Tuning a minibinder against a bacterial JAB domain-containing protein

The chemical problem at this site is to satisfy several kinds of surface at once. An arginine-rich helix lies beside hydrophobic side chains and a strand with exposed backbone, so a partner has to accommodate charge, shape and hydrogen bonding together. The target is a bacterial JAB domain-containing protein, possibly just one domain of it, and the binder has 93 residues.

Target sequence: MDRIALPRRLVNRLLAEAQHAPDGRALGVVGAVAGVPTHCHPLAAGADPAAAEQTLHAAGETLFAVYETHPRMPAGPDAAELARWDRPDLLYLPLCLDTRGVLEIRGFRLHAGRVSEVTLELAAPEDPAPGI

Starting binder: SAIKIAVKPKSNDEDDFKLMLANLAESLAEYKAAVEEARNGKLPRSEVEKDRNFLIRQYENGLEAAKEHGKEEIYEEAKRLYEEFLKVAREFQ

In silico complex, binder last:
Amino acid sequence: MDRIALPRRLVNRLLAEAQHAPDGRALGVVGAVAGVPTHCHPLAAGADPAAAEQTLHAAGETLFAVYETHPRMPAGPDAAELARWDRPDLLYLPLCLDTRGVLEIRGFRLHAGRVSEVTLELAAPEDPAPGI
Amino acid sequence: SAIKIAVKPKSNDEDDFKLMLANLAESLAEYKAAVEEARNGKLPRSEVEKDRNFLIRQYENGLEAAKEHGKEEIYEEAKRLYEEFLKVAREFQ
Repeated sequence: MDRIALPRRLVNRLLAEAQHAPDGRALGVVGAVAGVPTHCHPLAAGADPAAAEQTLHAAGETLFAVYETHPRMPAGPDAAELARWDRPDLLYLPLCLDTRGVLEIRGFRLHAGRVSEVTLELAAPEDPAPGI
Repeated sequence: SAIKIAVKPKSNDEDDFKLMLANLAESLAEYKAAVEEARNGKLPRSEVEKDRNFLIRQYENGLEAAKEHGKEEIYEEAKRLYEEFLKVAREFQ
């Protein structure tokens, strides 16, 4: 059972991406700083994985997840669509800001050619810095 | 297994407005923590500025939705949270 806690600051940035998405559709990547998912990097329509890799490399970040906003929450991603990112344990975050004004974020992981849903949680606001 | 946040409720559903208030209250607590981190040099000021600008819009959206749907008690609570948020933001500047 895969469980991933997302920082609220990251979730708020993903919400902003969904709020500003043309026709409810936008694509981007989440970059991690020292293993902590921190920044959203929007991608142009039709951008390929190499452009995203260059953006993350320039920022000194690693790929944490690919996010995609939708006007209606999809059933789940196609494994072939996720495989184009060429990452063995890619995390995919479909987002939907629906007509009720409620944001939903789900998470899926591609592992060994199989897509499975992960459990997402909001991280607690007072988590101490690891090992410090 | 999903994260859900009510941003600007568009129906008269009371549960969506309660979810909205919970999000606004939790966001204020996190903003206060971010301000403290920035004072201690553990978070860039630019990150706190981004958080502030985002929260201004979220509070304004919430107040607008509550007013439009006649949610007087929810409106007054959101307004109280917003006023506290603005005080913290001004004291940090």

All structures and binding outcomes here are computed, and none has been tested by experiment. Each design adds mutations to the incumbent, the best binder so far, and is compared with it. Mutated residues always belong to the binder, and the residues they contact belong to the target.

At the start, the binder's N-terminal strand pairs with the target's strand at Leu103 and Ile105. Its first two helices face the target's Arg8, Arg9 and Arg13.

The first design changes Lys8 to Phe, Glu26 to Ser and Leu43 to Phe, and is expected to reduce affinity. Phe8 keeps the backbone hydrogen bond to Gly101 and adds packing against Leu97, while Phe43 rests on Arg9 as leucine did. Ser26 still touches the target's Arg8 but cannot form the salt bridge, a plausible cost. The starting binder remains the incumbent.

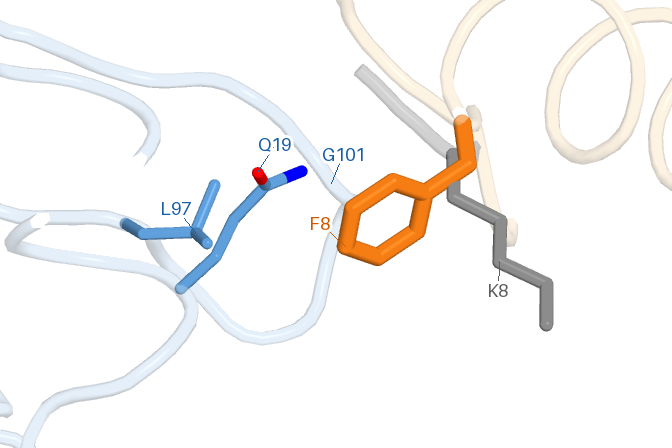
Lys8 to Phe near target Gln19, Leu97 and Gly101, with the old side chain gray, the new one orange and target residues blue. Each close-up shows one of several predicted models, with close polar atoms joined by dashes; the text follows the consensus of the predictions, so the two can differ.

Pairing Ile5 to Tyr with Asp16 to Asn is expected to reduce affinity sharply. Tyr5 reaches Val11, Leu15 and Leu122 and hydrogen bonds to Asn12, but the binder's Ile3 loses contact with Val11. Neutral Asn16 gives up the salt bridge to Arg100. The ring may crowd its neighbors despite the new contacts, though the two mutations cannot be separated.

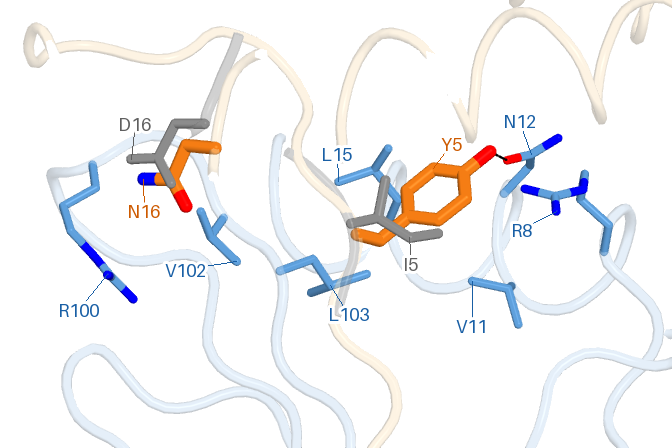
Ile5 to Tyr and Asp16 to Asn, with target Arg8, Val11, Asn12, Leu15, Arg100, Val102 and Leu103.

With Lys10 to Phe, Asp16 to Gly and Glu26 to Arg, a large drop in affinity is expected. No reliable bound structure emerges, so only the old contacts offer clues. Lys10 lay against Arg100, Asp16 formed a salt bridge with it, and Glu26 paired with the target's Arg8. An arginine at 26 would replace that attraction with repulsion, and glycine could loosen the first helix.

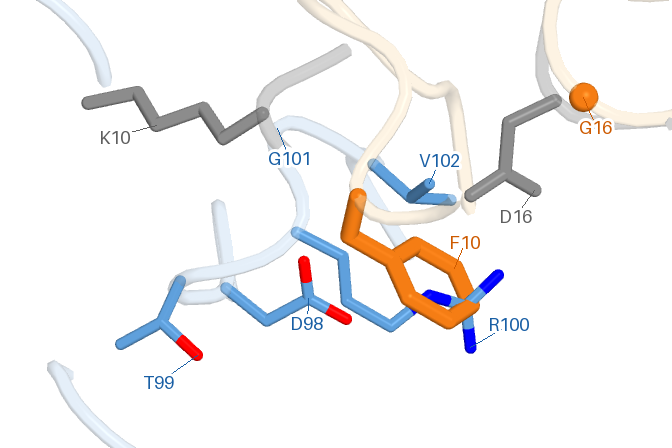
Lys10 to Phe and Asp16 to Gly laid onto the incumbent's pose, with target Asp98 through Val102.

Changing Lys4 to Arg, Ser27 to Asn and Gln58 to Asn is expected to enhance affinity. Ser27 only grazed the target's Arg8, whereas the longer amide of Asn27 hydrogen bonds to both Arg8 and Asn12. Arg4 shifts from Glu104 to Val102, near the like charge of Arg100, and Asn58 makes no lasting contact. Elsewhere, binder Glu30 loses its salt bridge to Arg8, and binder Lys8 its backbone bond to Gly101. Asn27 is an appealing explanation, but it is not tested alone. All three mutations pass into the new incumbent.

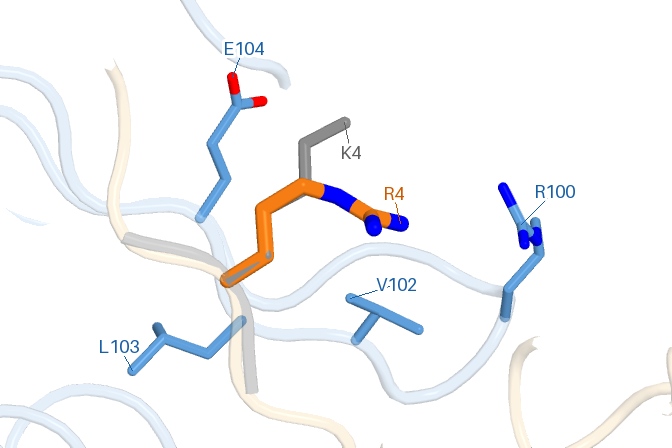
Lys4 to Arg, with target Arg100, Val102, Leu103 and Glu104.

Asn27 to His together with Phe54 to Ala is expected to reduce affinity greatly, and the binder cannot be placed with confidence. Histidine may not reproduce the amide's hydrogen bonds, and alanine removes the ring that covered the target's Asn12, Leu15 and Ala16. Either loss could undermine the grip on that helix.

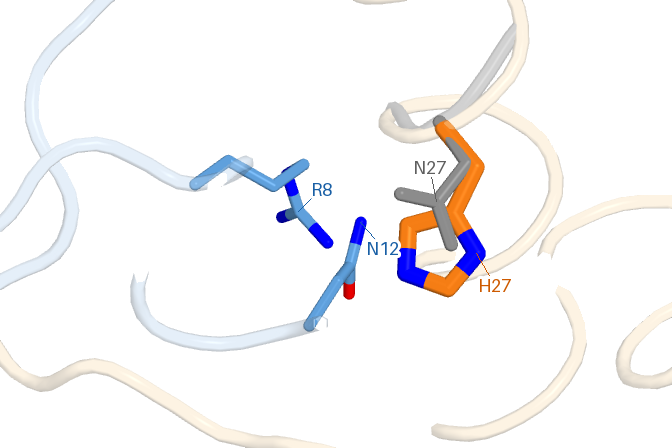
Asn27 to His laid onto the incumbent's pose, with target Arg8 and Asn12.

The next design carries Ala2 to Trp, Glu26 to Ser and Glu30 to Lys, and its expected affinity falls steeply. Its binding mode is also uncertain. Small Ala2 sat against Glu104, where tryptophan may not fit. Both glutamates lay against the target's Arg8, so removing their acids and adding a lysine probably spoils the charge match.

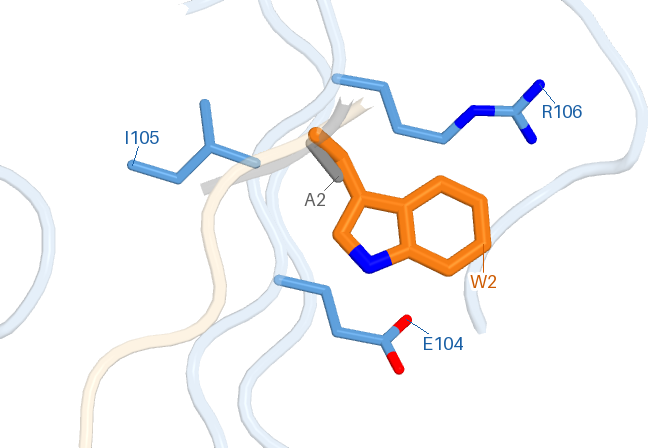
Ala2 to Trp, with target Glu104, Ile105 and Arg106.

Asp16 to Leu and Ala34 to Val are together expected to enhance affinity. Leu16 trades the Arg100 salt bridge for nonpolar contact with Val102, and Val34 packs against Arg9, which alanine hardly reached. The binder's Glu30 also settles against Arg9, and its Glu47 gains a salt bridge there. Better packing seems to outweigh the lost charge pair, so that pair alone is unlikely to explain the earlier results with Asn16 and Gly16. This design becomes the incumbent.

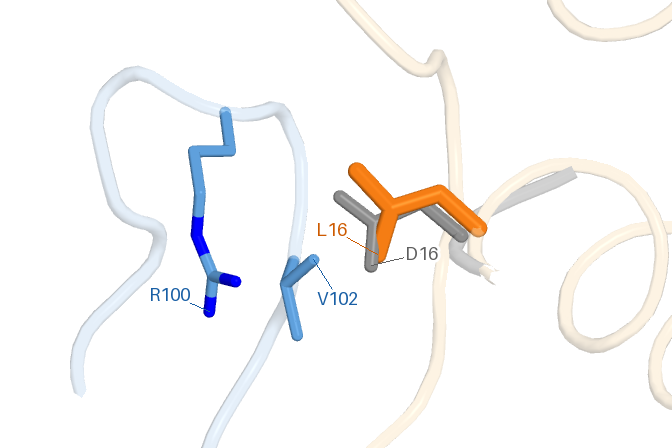
Asp16 to Leu, with target Arg100 and Val102.

Combining Ile5 to Trp, Ala6 to Ile and Asp51 to Gln is expected to reduce affinity by a wide margin. Trp5 contacts Arg8, Leu103 and Leu122, and Ile6 reaches Val102, but Gln51 forfeits salt bridges to Arg9 and Arg13. Although other binder acids take up Arg9, the binder's Asn23 and Asn27 both lose their hydrogen bonds to Arg8. The bulky indole may disturb that polar network.

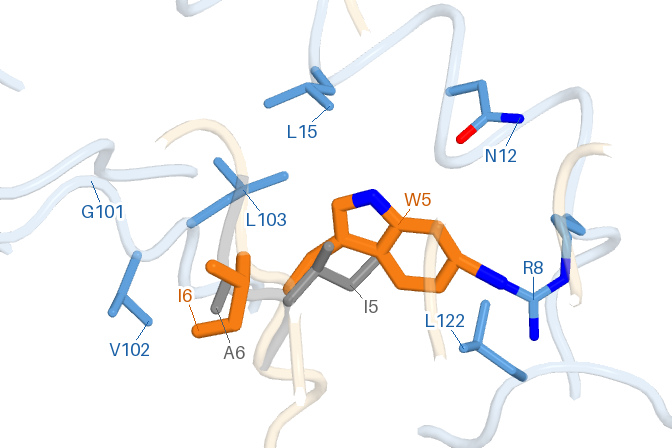
Ile5 to Trp and Ala6 to Ile, with target Arg8, Asn12, Leu15, Gly101, Val102, Leu103 and Leu122.

Ile5 to Leu with Ala33 to Arg is expected to leave affinity about the same. Leucine matches isoleucine in size and keeps the backbone bond to Leu103. Arg33 hydrogen bonds to the backbone of Glu126, and the binder's Arg4 forms a salt bridge with Glu104. These exposed contacts apparently add little, and the incumbent stays.

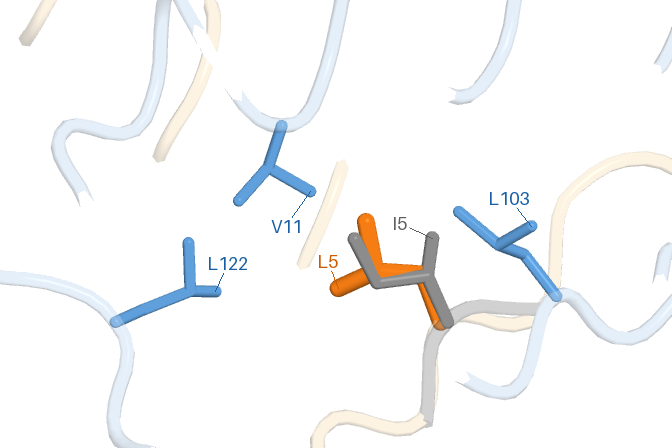
Ile5 to Leu, with target Val11, Leu103 and Leu122.

For Ala2 to Ser and Lys8 to Gln, expected affinity is essentially unchanged. The Ser2 hydroxyl adds a hydrogen bond to Glu104, and the residue also touches Arg106. Gln8 bonds to Gly101 through its backbone, as lysine does in the current incumbent, an interaction that needs no particular side chain.

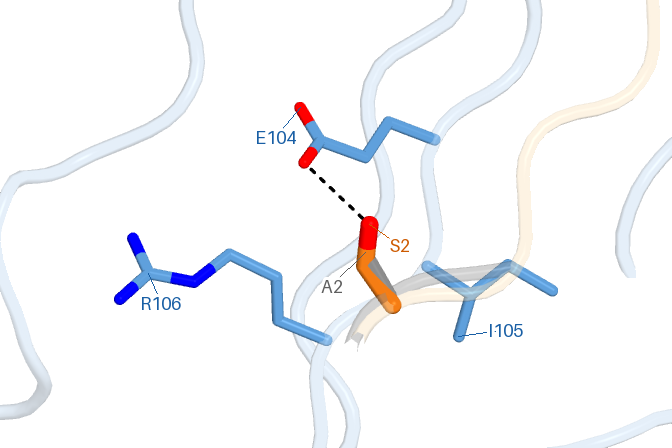
Ala2 to Ser, with target Glu104, Ile105 and Arg106.

Ile3 to Arg alongside Leu43 to Glu is expected to reduce affinity severely. Ile3 nestled among Leu6, Val11, Leu120, Glu121 and Leu122, a largely hydrophobic patch that is ill suited to a charge. Arg3 keeps only the backbone bond to Ile105, and the binder's Ser1 detaches from Leu120. Glu43 gains a salt bridge to Arg9, but binder Glu47 loses its own, so little seems to offset the lost packing.

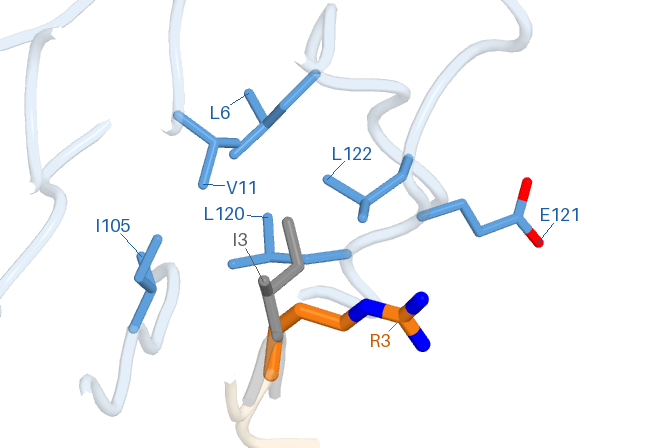
Ile3 to Arg, with target Leu6, Val11, Ile105, Leu120, Glu121 and Leu122.

Joining Ala2 to Ser with Ala33 to Arg is expected to make little difference to affinity. Ser2 again hydrogen bonds to Glu104, while Arg33 merely brushes Glu126 and Asp127. The extra polar bond may only replace one that water would supply.

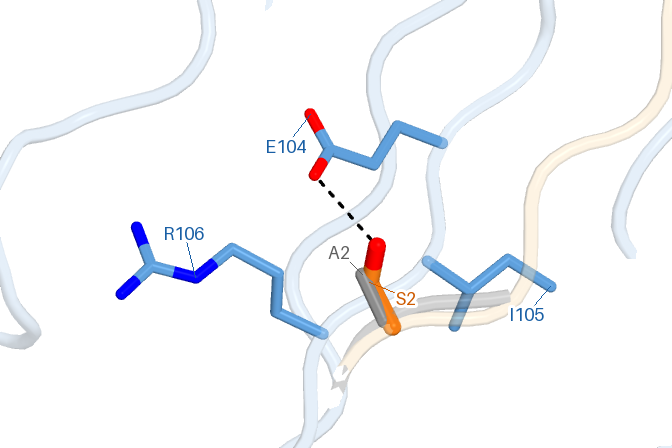
Ala2 to Ser in this pairing, with target Glu104, Ile105 and Arg106.

Much weaker binding is expected from Asn27 to Ile, Ala29 to Val and Asp51 to Arg. The isoleucine cannot make the hydrogen bonds to Arg8 and Asn12, and Val29 hardly meets the target. Arg51 replaces the salt bridges with a positive charge beside Arg13. The binder's Asn23 and Glu30 also let go of Arg8, suggesting disruption along the target helix.

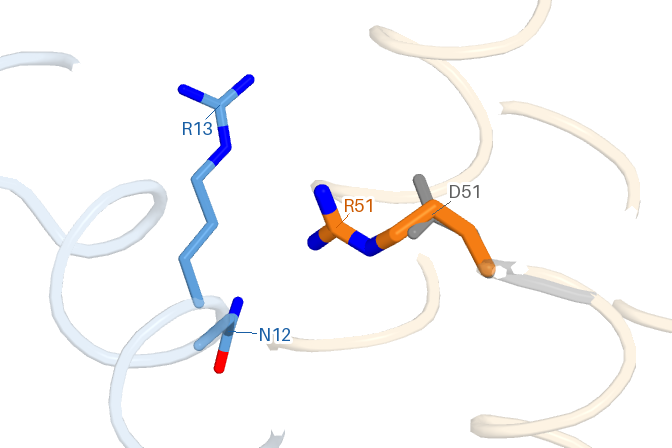
Asp51 to Arg, with the old binder laid onto the new pose and target Asn12 and Arg13 drawn.

Glu26 to Pro, Ala29 to Tyr and Glu47 to Arg are expected to reduce affinity considerably. Pro26 touches the target's Arg8 without pairing with its charge and may distort the binder's helix, while Tyr29 only skims Pro125. Arg47 abandons Arg9 and Arg13, and binder Asp51 loses its bridge to Arg9. New bridges from binder Glu30 and Glu37 to Arg9 apparently do not compensate.

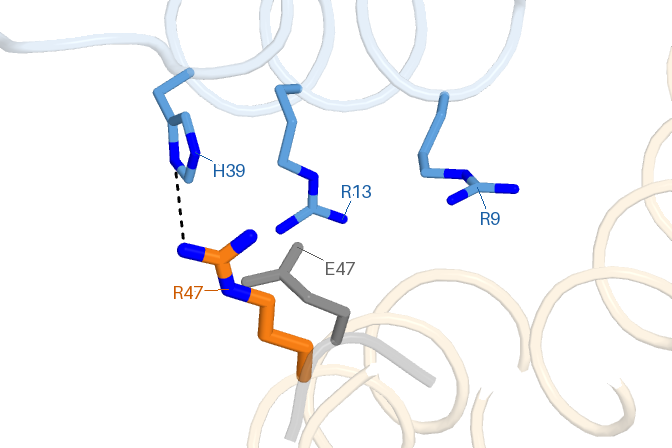
Glu47 to Arg, with target Arg9, Arg13 and His39.

Ala33 to Arg with Glu91 to Asp has no appreciable effect on expected affinity. This time Arg33 leans on Pro125, and its changing partners suggest a loose contact at the rim. Position 91, in the third helix, has no steady contact with either side chain.

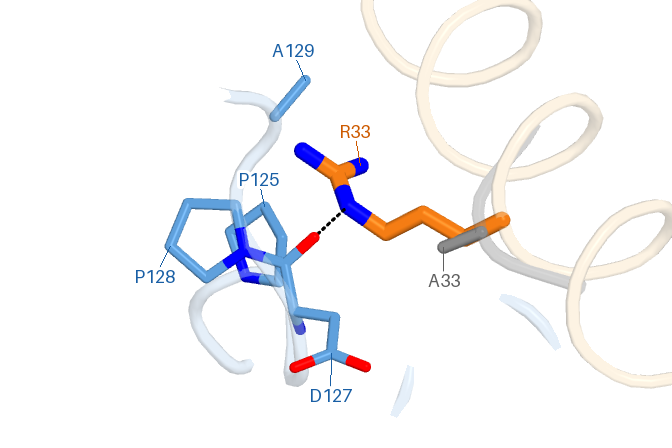
Ala33 to Arg, with target Pro125, Asp127, Pro128 and Ala129.

Changing Ser1 to Met, Ile3 to Gln and Ile5 to Val is expected to reduce affinity substantially. The backbone bond at position 1 moves from Leu120 to Val118, Val5 keeps its bond to Leu103, and binder Asn27 releases Arg8. Gln3 hydrogen bonds to the Leu120 backbone but no longer packs against Leu6, Val11 or Glu121. As with arginine, a polar side chain seems a poor substitute here.

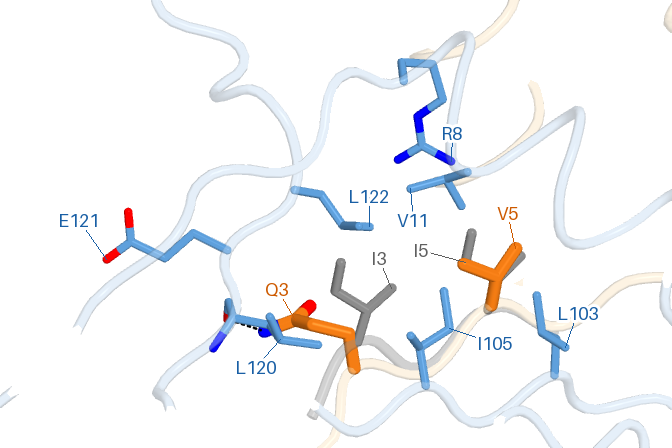
Ile3 to Gln and Ile5 to Val, with target Arg8, Val11, Leu103, Ile105, Leu120, Glu121 and Leu122.

The best design overall carries Lys4 to Arg, Asp16 to Leu, Ser27 to Asn, Ala34 to Val and Gln58 to Asn. Its interface is modelled with confidence, and it is expected to bind far more tightly than the starting binder.

Its sequence: SAIRIAVKPKSNDEDLFKLMLANLAENLAEYKAVVEEARNGKLPRSEVEKDRNFLIRNYENGLEAAKEHGKEEIYEEAKRLYEEFLKVAREFQ

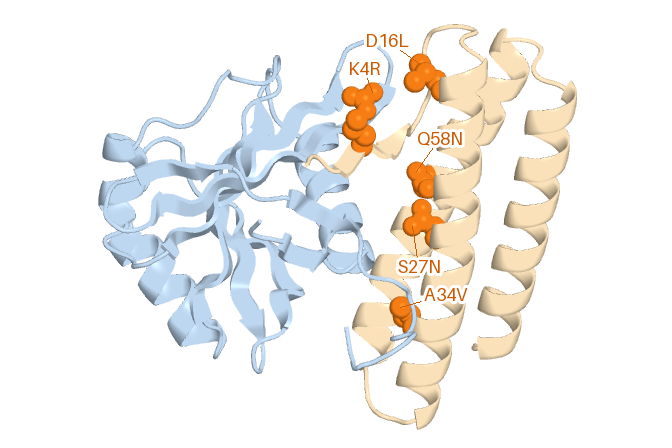
The whole complex, with the target pale blue, the binder pale orange and side chains that differ from the start as orange spheres.

The predictions favor a binder that pairs its N-terminal backbone with the target's strand and sets hydrophobic Ile3 among the target's Leu6, Val11, Leu120 and Leu122. Binder position 5 suits isoleucine or leucine. They also favor nonpolar cover from Leu16 on the target's Val102, Val34 on its Arg9 and Phe54 on its Leu15. The target's arginines call for acids, with binder Glu26 facing Arg8 and binder Glu47 and Asp51 facing Arg9 and Arg13, supported by amides at binder positions 23 and 27.

Because the mutations come in groups, these preferences are inferences. The models argue against polar residues at binder position 3, aromatic rings at 5 and positive charges opposite the arginine-rich helix. Serine at 2 and arginine at 33 appear tolerated, but offer no predicted gain.